The site on this dATP/dGTP diphosphohydrolase N-terminal domain-containing protein, from a marine sediment metagenome, posed a mixed chemical problem. Its largely helical surface set aromatic and aliphatic side chains among charges and amides, so a binder had to cover greasy patches without leaving polar groups buried and unpaired.

Target sequence: MSREQILNGISVERNRQDGLWGNDFDDKNTPNDWVAYVNNYLAQGAYDGRSEEYTVEKFRIALVKAATICVAAIEAIDRNGKCADRHYDKKENETILEEN

Starting nanobody (VHH): QVQLQESGGGLVQAGGSLRLSCAASGTSLSNSDAGWYRQAPGKERELVASITLAGRTDYADSVKGRFTISRDNAKNTVYLQMNSLKPEDTAVYYCAVRSFNVDSEFIVEQYWGQGTQVTVSS

Computed backbone of the complex, before any changes:
Amino acid sequence: MSREQILNGISVERNRQDGLWGNDFDDKNTPNDWVAYVNNYLAQGAYDGRSEEYTVEKFRIALVKAATICVAAIEAIDRNGKCADRHYDKKENETILEEN
Amino acid sequence: QVQLQESGGGLVQAGGSLRLSCAASGTSLSNSDAGWYRQAPGKERELVASITLAGRTDYADSVKGRFTISRDNAKNTVYLQMNSLKPEDTAVYYCAVRSFNVDSEFIVEQYWGQGTQVTVSS
Repeated sequence: MSREQILNGISVERNRQDGLWGNDFDDKNTPNDWVAYVNNYLAQGAYDGRSEEYTVEKFRIALVKAATICVAAIEAIDRNGKCADRHYDKKENETILEEN
Repeated sequence: QVQLQESGGGLVQAGGSLRLSCAASGTSLSNSDAGWYRQAPGKERELVASITLAGRTDYADSVKGRFTISRDNAKNTVYLQMNSLKPEDTAVYYCAVRSFNVDSEFIVEQYWGQGTQVTVSS
């Protein structure tokens, strides 16, 4: 599969999720949220030793899903000029949430 | 398949507290966002509280400072601690989970519980 075909597959997958994931949710994600979603998929694609058929195709699917999350993150950054702020930039009425 | 079972609802006096639980099976909360929604009779279902995979919480303005969402991934359970309850909190409360599972056909799938009734008397 060519690079162009792989990139098109990621684009198709990104379009499929638009109905499940709105910009309102994406725009609230901090860098830590985006990293957590990407890392979650990468971890799920890692070899676990339990299913031989599972390792190769699952890893490829995990990579595509992680890449799709990266596309969504870049789109959110480009829409807003930044990620959602970490809690230290947020001066709401509640306590500072920068730790824990 | 995936099942979400809420518990902890009931009748309580205004100013009281309840703790709702949502036990998940068939999916892991460690791979998921979770939230609580509520629906009062004749009203639309509304988001009350959510917690992301990374642990970031959000609350509806009407419950901020009174409700706390949390989860225990080891027990595969999400909680809603509801303090200082008011009659307007009366509703059916639904657990919702957004699962980011590599085995799913879609990048994210959302699941719903059956609901638990919370009734706050004055």

Numbering runs sequentially along each chain and follows no antibody scheme. At the start, the binder's CDR1 and CDR2 loops met the target around Asp33, Tyr37 and Asn40, while CDR3 spread across target Tyr41, Gln44 and Lys65. A script made each candidate by editing the best design so far, called the working design. All structures and binding effects were computed, and only experiments could confirm them.

## Candidate 1: Two charged residues

The binder received Arg56Asp and Asp103Ile. In CDR2, Arg56 had formed a salt bridge with target Asp33 and a hydrogen bond to the backbone of target Lys28. In CDR3, Asp103 had only grazed target Lys58.

Grafting these edits onto the starting design loosened its predicted grip, and they were dropped. No reliable pose emerged, but an acid facing target Asp33 could have turned attraction into repulsion.

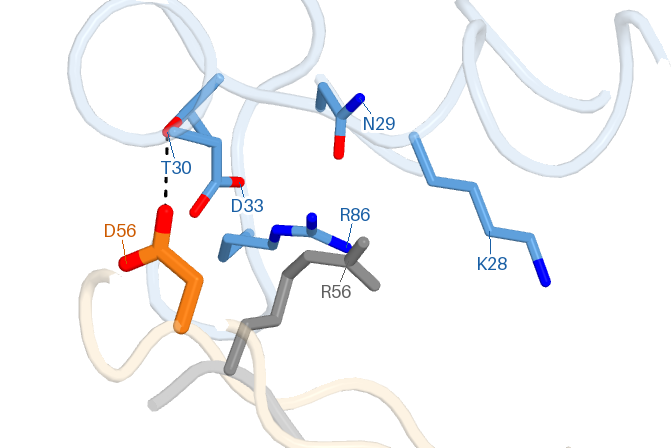
Arg56Asp is shown with the old side chain gray, the new one orange, and target residues including Lys28 and Asp33 blue. These views use one predicted model apiece and draw its polar contacts as dashes; the text follows the consensus of the predictions, so the two can differ.

## Candidate 2: A larger ring

Ser30Asp in CDR1 joined Phe100Trp and Glu105Asp in CDR3. Phe100 had rested against target Trp21, Tyr37 and Tyr41, its backbone hydrogen-bonding to Asn40 and Gln44. Ser30 had lacked a steady partner, and Glu105 had brushed target Arg16.

The modelled binder appeared to bind about as tightly, so the working design stayed. Trp100 traded target Trp21 for Phe25 and Ile69 but kept the other contacts, suggesting room for another aromatic ring. Asp105 made a backbone hydrogen bond to target Arg16.

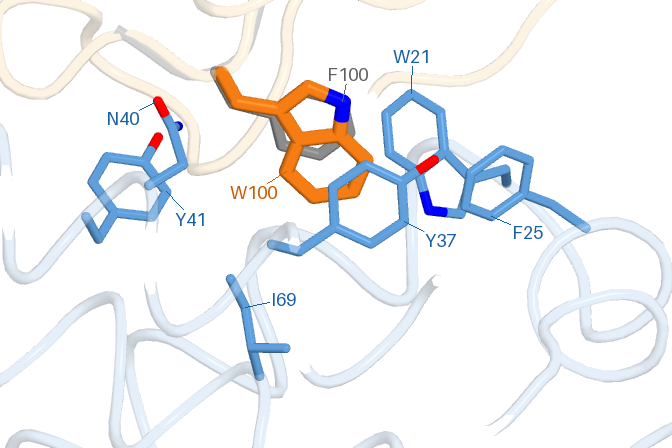
Phe100Trp is shown with target Trp21, Phe25, Tyr37, Tyr41 and Ile69.

## Candidate 3: Bulk in CDR3

The edits were Val102Trp, Ser104Trp and Ile107Met. Val102 had nestled among target Tyr41, Gln44, Lys58, Ile61 and Ala62, and Ile107 against target Gln17, Tyr41, Lys65, Thr68 and Ile69. Ser104 had made a backbone hydrogen bond to target Lys65.

Predicted affinity stayed roughly where it was, and the edits were not kept. In a shifted pose, both tryptophans reached target Ile61, while Met107 made only glancing contacts. New packing may have offset lost hydrogen bonds to target Lys65.

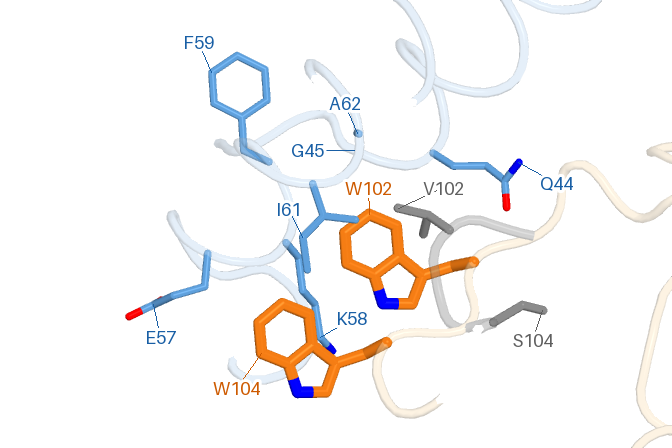
Val102Trp and Ser104Trp appear beside target Gln44, Lys58 and Ile61.

## Candidate 4: Arginine, proline and alanine

Asn31Arg in CDR1 came with Glu105Pro and Val108Ala in CDR3. Asn31 had leaned on target Asn40, Glu105 had skimmed target Arg16, and Val108 had grazed target Leu20 and Tyr41.

Computed binding after these edits was stronger, and all three entered the working design. Arg31 spanned target Asn40 and Gln44, Pro105 made a backbone hydrogen bond to target Arg16, and Ala108 met target Trp21. Longer reach or a stiffer loop could have helped, though no edit was isolated.

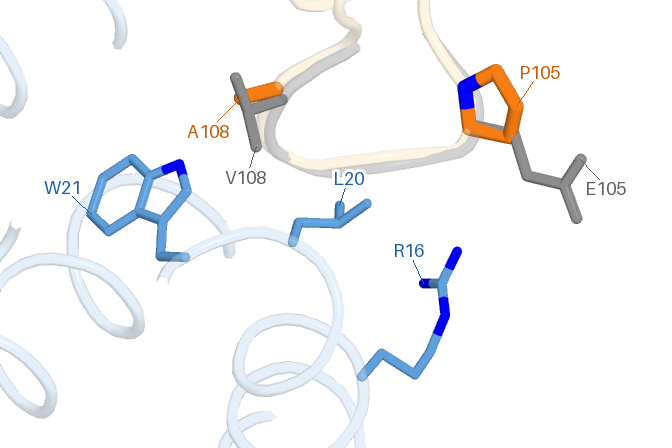
Val108Ala and Glu105Pro are drawn with target Arg16, Leu20 and Trp21.

## Candidate 5: CDR1 and CDR2 together

This candidate combined Arg31Asp, Leu53Phe and Thr57Asn. Arg31 had touched target Asn40 and Gln44. In CDR2, Leu53 had covered target Ala36, Tyr37 and Asn40, while Thr57 had no regular contact.

The edits were predicted to strongly disfavor complex formation and were discarded. Without a trustworthy pose the cause stayed uncertain, but a reversed charge and a bulky ring may have disturbed the fit around target Asn40.

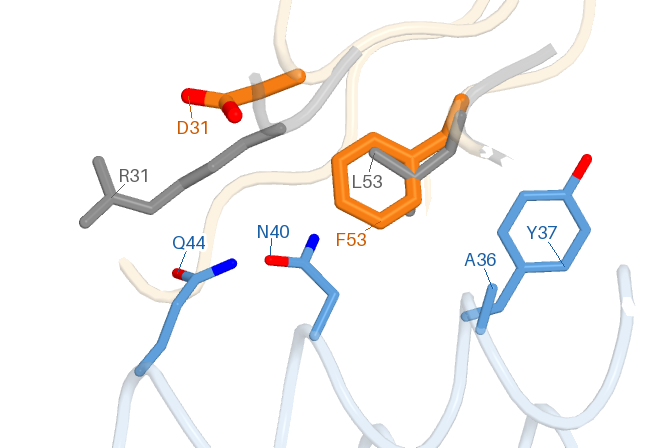
Leu53Phe and Arg31Asp are shown with target Ala36, Tyr37, Asn40 and Gln44.

## Candidate 6: Three hydrophobic positions

The edits were Leu53Lys, Phe106Ala and Ile107Gln. Leu53 had lain on target Ala36, Tyr37 and Asn40, Phe106 of CDR3 on target Leu20, and Ile107 on the patch around target Ile69.

Adding them to the working design loosened its modelled grip, so none was kept. Lys53 lost target Ala36, Ala106 met target Arg16 instead of Leu20, and Gln107 touched the target only lightly. Poorer nonpolar packing plausibly outweighed a new salt bridge from binder Arg98 to target Asp26.

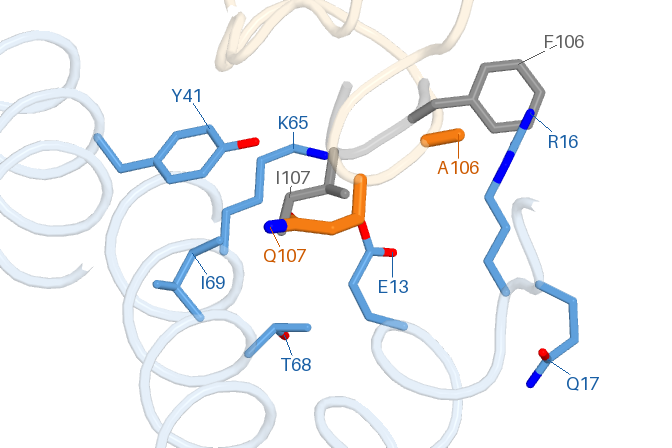
Ile107Gln and Phe106Ala appear with target Arg16, Tyr41, Lys65 and Ile69.

## Candidate 7: Two tyrosines and a proline

Ala54Tyr in CDR2 accompanied Arg98Tyr and Val102Pro in CDR3. Ala54 had abutted target Asp33, and Arg98 target Trp21 and Phe25. Val102 had sat by target Ala62, its backbone bonded to Gln44.

The binder appeared to bind far less tightly in the prediction, and the edits were rejected. It could not be placed reliably. Tyrosine may have crowded the interface, or proline may have distorted CDR3.

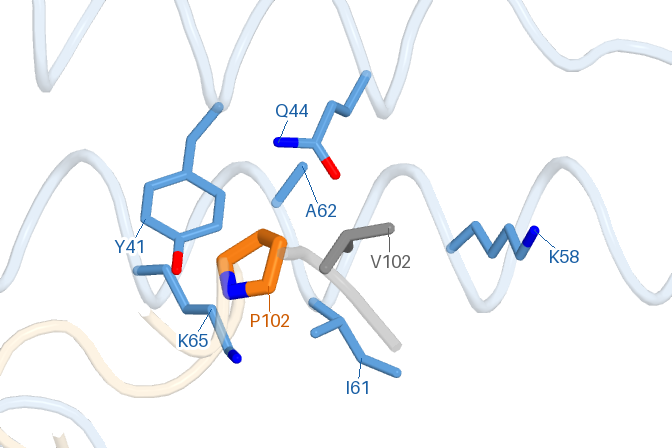
Val102Pro is laid onto the earlier design's pose beside target Tyr41, Gln44, Ile61 and Ala62.

## Candidate 8: Smaller side chains in each loop

The binder received Arg31Gln, Arg56Thr and Phe100Leu. Arg31 had contacted target Asn40 and Gln44; Arg56, target Lys28, Asn29 and Asp33; and Phe100, target Trp21, Tyr37 and Tyr41.

Computed affinity fell, and the working design stood. Gln31 merely brushed target Asn40, Thr56 hydrogen-bonded to target Asp33 without a salt bridge, and Leu100 missed target Trp21. Any of these losses could have contributed.

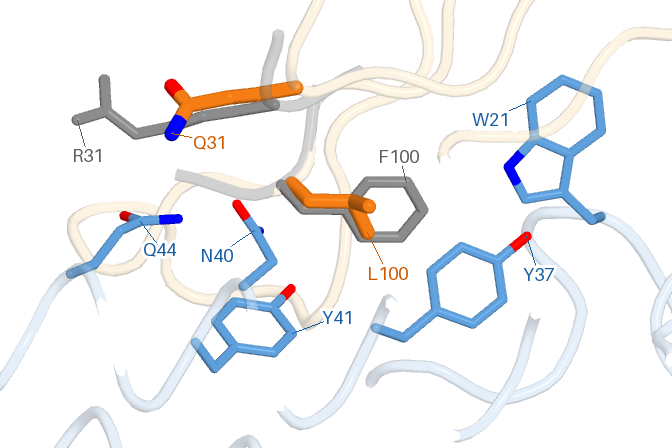
Phe100Leu and Arg31Gln are drawn with target Trp21, Tyr37, Asn40, Tyr41 and Gln44.

## Candidate 9: Branching near the backbone

Ala54Thr and Phe106Val replaced residues that had rested on target Asp33 and Leu20, respectively.

Predicted binding afterward was weaker, and neither edit was retained. Thr54 hydrogen-bonded to target Asp33 and Val106 met target Arg16, but binder Arg31 lost target Asn40 and binder Leu53 lost target Ala36. The branched side chains may have unsettled the surrounding fit.

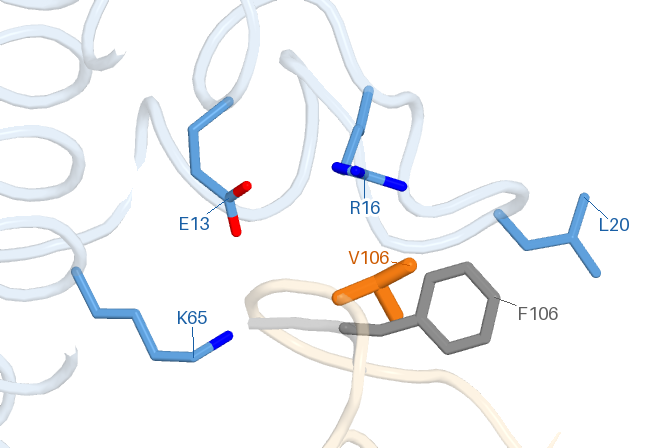
Phe106Val is shown with target Glu13, Arg16, Leu20 and Lys65.

## Candidate 10: Neighbors in CDR3

Phe100Pro was paired with Asn101Asp. Phe100 had combined aromatic packing with backbone hydrogen bonds to target Asn40 and Gln44, while Asn101 had made one to target Tyr41.

The pair was expected to disfavor complex formation heavily and was dropped. Pro100 kept only target Tyr41 and Gln44, and the backbone bond at Asp101 switched to target Lys65. Proline has neither an aromatic ring nor a backbone NH, which may explain its lost contacts.

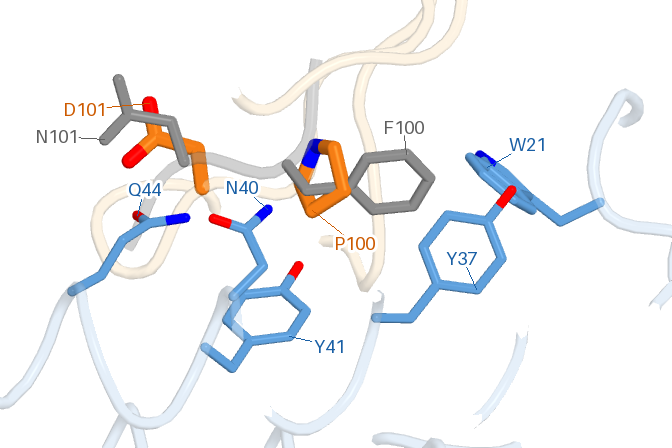
Phe100Pro and Asn101Asp appear beside target Tyr37, Asn40, Tyr41 and Gln44.

## Candidate 11: Glycine and threonine

Both Ile107Gly and Gln110Thr lay in CDR3. Ile107 had pressed against target Gln17, Tyr41, Lys65, Thr68 and Ile69, whereas Gln110 had no consistent partner.

Grafting them onto the working design improved its predicted grip, and both were carried forward. The pose shifted: Gly107 made a backbone hydrogen bond to target Glu13, and Thr110 hydrogen-bonded to target Asp18 and Trp21. The binder's framework Tyr37 reached target Leu20, which Phe106 released. Glycine's flexibility may have allowed an arrangement that repaid the lost packing.

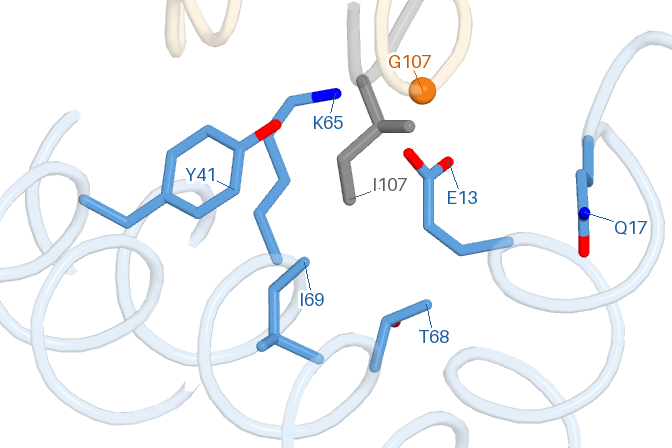
Ile107Gly is drawn with target Glu13, Gln17, Tyr41, Lys65 and Ile69.

## Candidate 12: Alternating CDR3 positions

The edits were Arg98Tyr, Phe100Met and Val102Pro. Arg98 had hydrogen-bonded to the backbone of target Trp21, Phe100 had touched target Tyr37 and Tyr41, and Val102 had met target Tyr41, Gln44, Lys58 and Ala62.

The modelled binder appeared to bind much less tightly, so the edits were discarded. No dependable pose was found. Arg98Tyr and Val102Pro, shared with candidate 7, were plausible causes but were never tested apart.

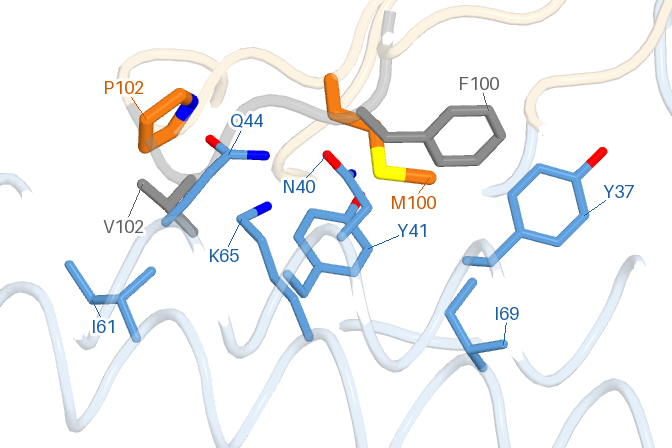
Phe100Met and Val102Pro are laid onto the earlier design's pose near target Tyr37, Tyr41 and Gln44.

## Candidate 13: Around target Tyr37

Asp33Ser in CDR1 joined Leu53Ile and Tyr59Ile in CDR2. Binder Asp33 had touched target Trp21 and Phe25 and hydrogen-bonded to target Tyr37. Leu53 had covered target Ala36, Tyr37 and Asn40, while Tyr59 had no stable contact.

Predicted affinity fell sharply, and the working design stayed. In a shifted pose, Ser33 still bonded to target Tyr37 but lost Trp21, Ile53 traded target Asn40 for Asp33, and binder Arg56 lost its bond to target Asn29. Small shape changes may have displaced both loops.

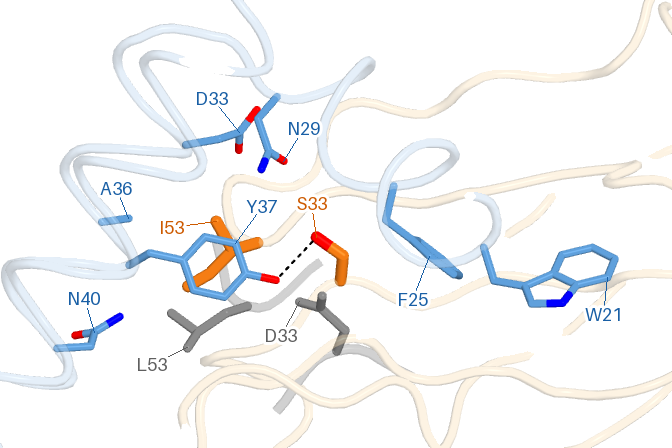
Leu53Ile and Asp33Ser are shown with target Trp21, Phe25, Ala36, Tyr37 and Asn40.

## Candidate 14: An amide and an extra carbon

Tyr59Gln came with Val102Ile. Tyr59 had lacked a steady partner, while Val102 had contacted target Tyr41, Gln44, Lys58 and Ala62.

Modelled binding after these edits was stronger, and both joined the working design. Ile102 gave up target Tyr41, gained Ile61 and kept its backbone bond to Gln44. Gln59 made no lasting contact, so a snugger Ile102 seemed the likelier, though unproven, cause.

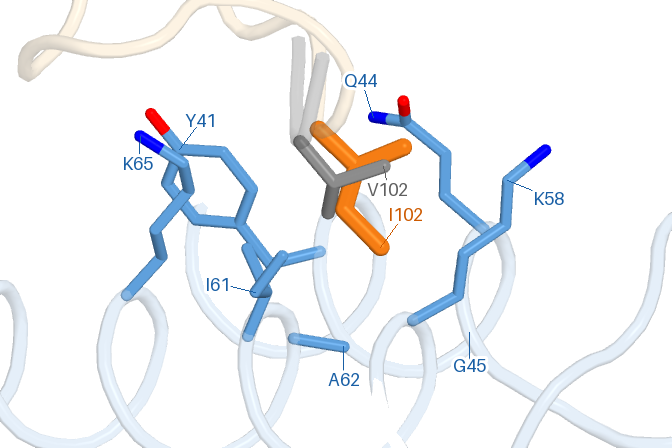
Val102Ile appears among target Gln44, Lys58, Ile61 and Ala62.

## Candidate 15: Neutral polar replacements

The binder received Asp33Asn and Phe100Thr. Its Asp33 had met target Trp21, Phe25 and Tyr37, and its Phe100 had lain against target Tyr37, Tyr41 and Ile69.

By the computed estimate, the pair likely disfavored complex formation strongly, and it was dropped. Asn33 preserved its contacts, but Thr100 lost target Tyr37, Ile69 and the backbone bond to Asn40. That pointed toward the missing ring, although the lost charge could also have mattered.

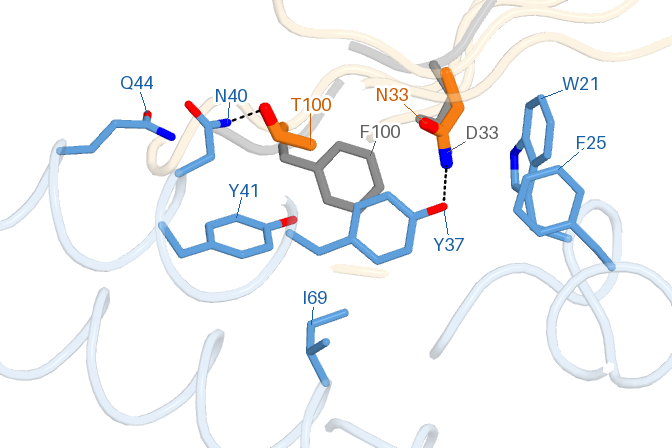
Phe100Thr and Asp33Asn are drawn with target Trp21, Phe25, Tyr37, Tyr41 and Ile69.

## Candidate 16: Two arginines and a serine

The edits were Arg31Ile, Arg98Ile and Ser104Gly. Arg31 had spanned target Asn40 and Gln44, Arg98 had leaned on target Trp21, and Ser104 had made a backbone bond to target Lys65.

Grafting them on loosened the working design's predicted grip, and they were left out. Ile31 lost target Gln44, Ile98 touched target Leu20 and Trp21, and Gly104 kept its bond. Binder Thr110 lost hold of target Trp21, so shorter reach and disturbed neighbors may both have counted.

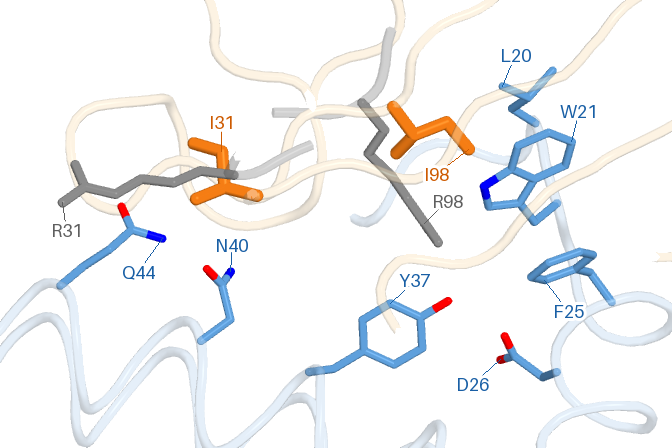
Arg98Ile and Arg31Ile are shown with target Leu20, Trp21, Asn40 and Gln44.

## What the predictions favored

Candidate 14 was the best design overall. It carried Asn31Arg, Tyr59Gln, Val102Ile, Glu105Pro, Ile107Gly, Val108Ala and Gln110Thr, and was predicted to bind far better than the start, with moderate confidence in its interface.

Final sequence: QVQLQESGGGLVQAGGSLRLSCAASGTSLSRSDAGWYRQAPGKERELVASITLAGRTDQADSVKGRFTISRDNAKNTVYLQMNSLKPEDTAVYYCAVRSFNIDSPFGAETYWGQGTQVTVSS

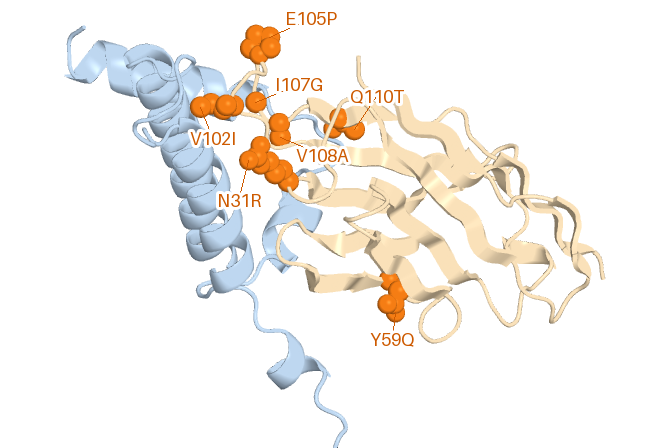
The whole final complex is shown with the target pale blue, the binder pale orange, and side chains that differ from the start as orange spheres.

Because edits always came in groups, preferences at single positions remained inferences. In CDR3, the predictions favored an aromatic ring at binder position 100 against target Tyr37 and Tyr41, and a branched aliphatic side chain at 102 near target Ile61 and Ala62, both with backbone hydrogen bonds to the target. Farther along, they favored Pro105, Phe106 and a flexible Gly107, with a small Ala108 and a threonine at 110 bonding to target Asp18 and Trp21.

Elsewhere, they favored long arginines at binder positions 31, 56 and 98, respectively reaching target Asn40 and Gln44, pairing with target Asp33, and lying on target Trp21. Binder Asp33 and Leu53 were best left in place around target Tyr37. The changes to avoid, on this computed evidence, were acids at 31 or 56, proline at 100 or 102, replacement of Leu53, and loss of the aromatic ring at 100 or 106.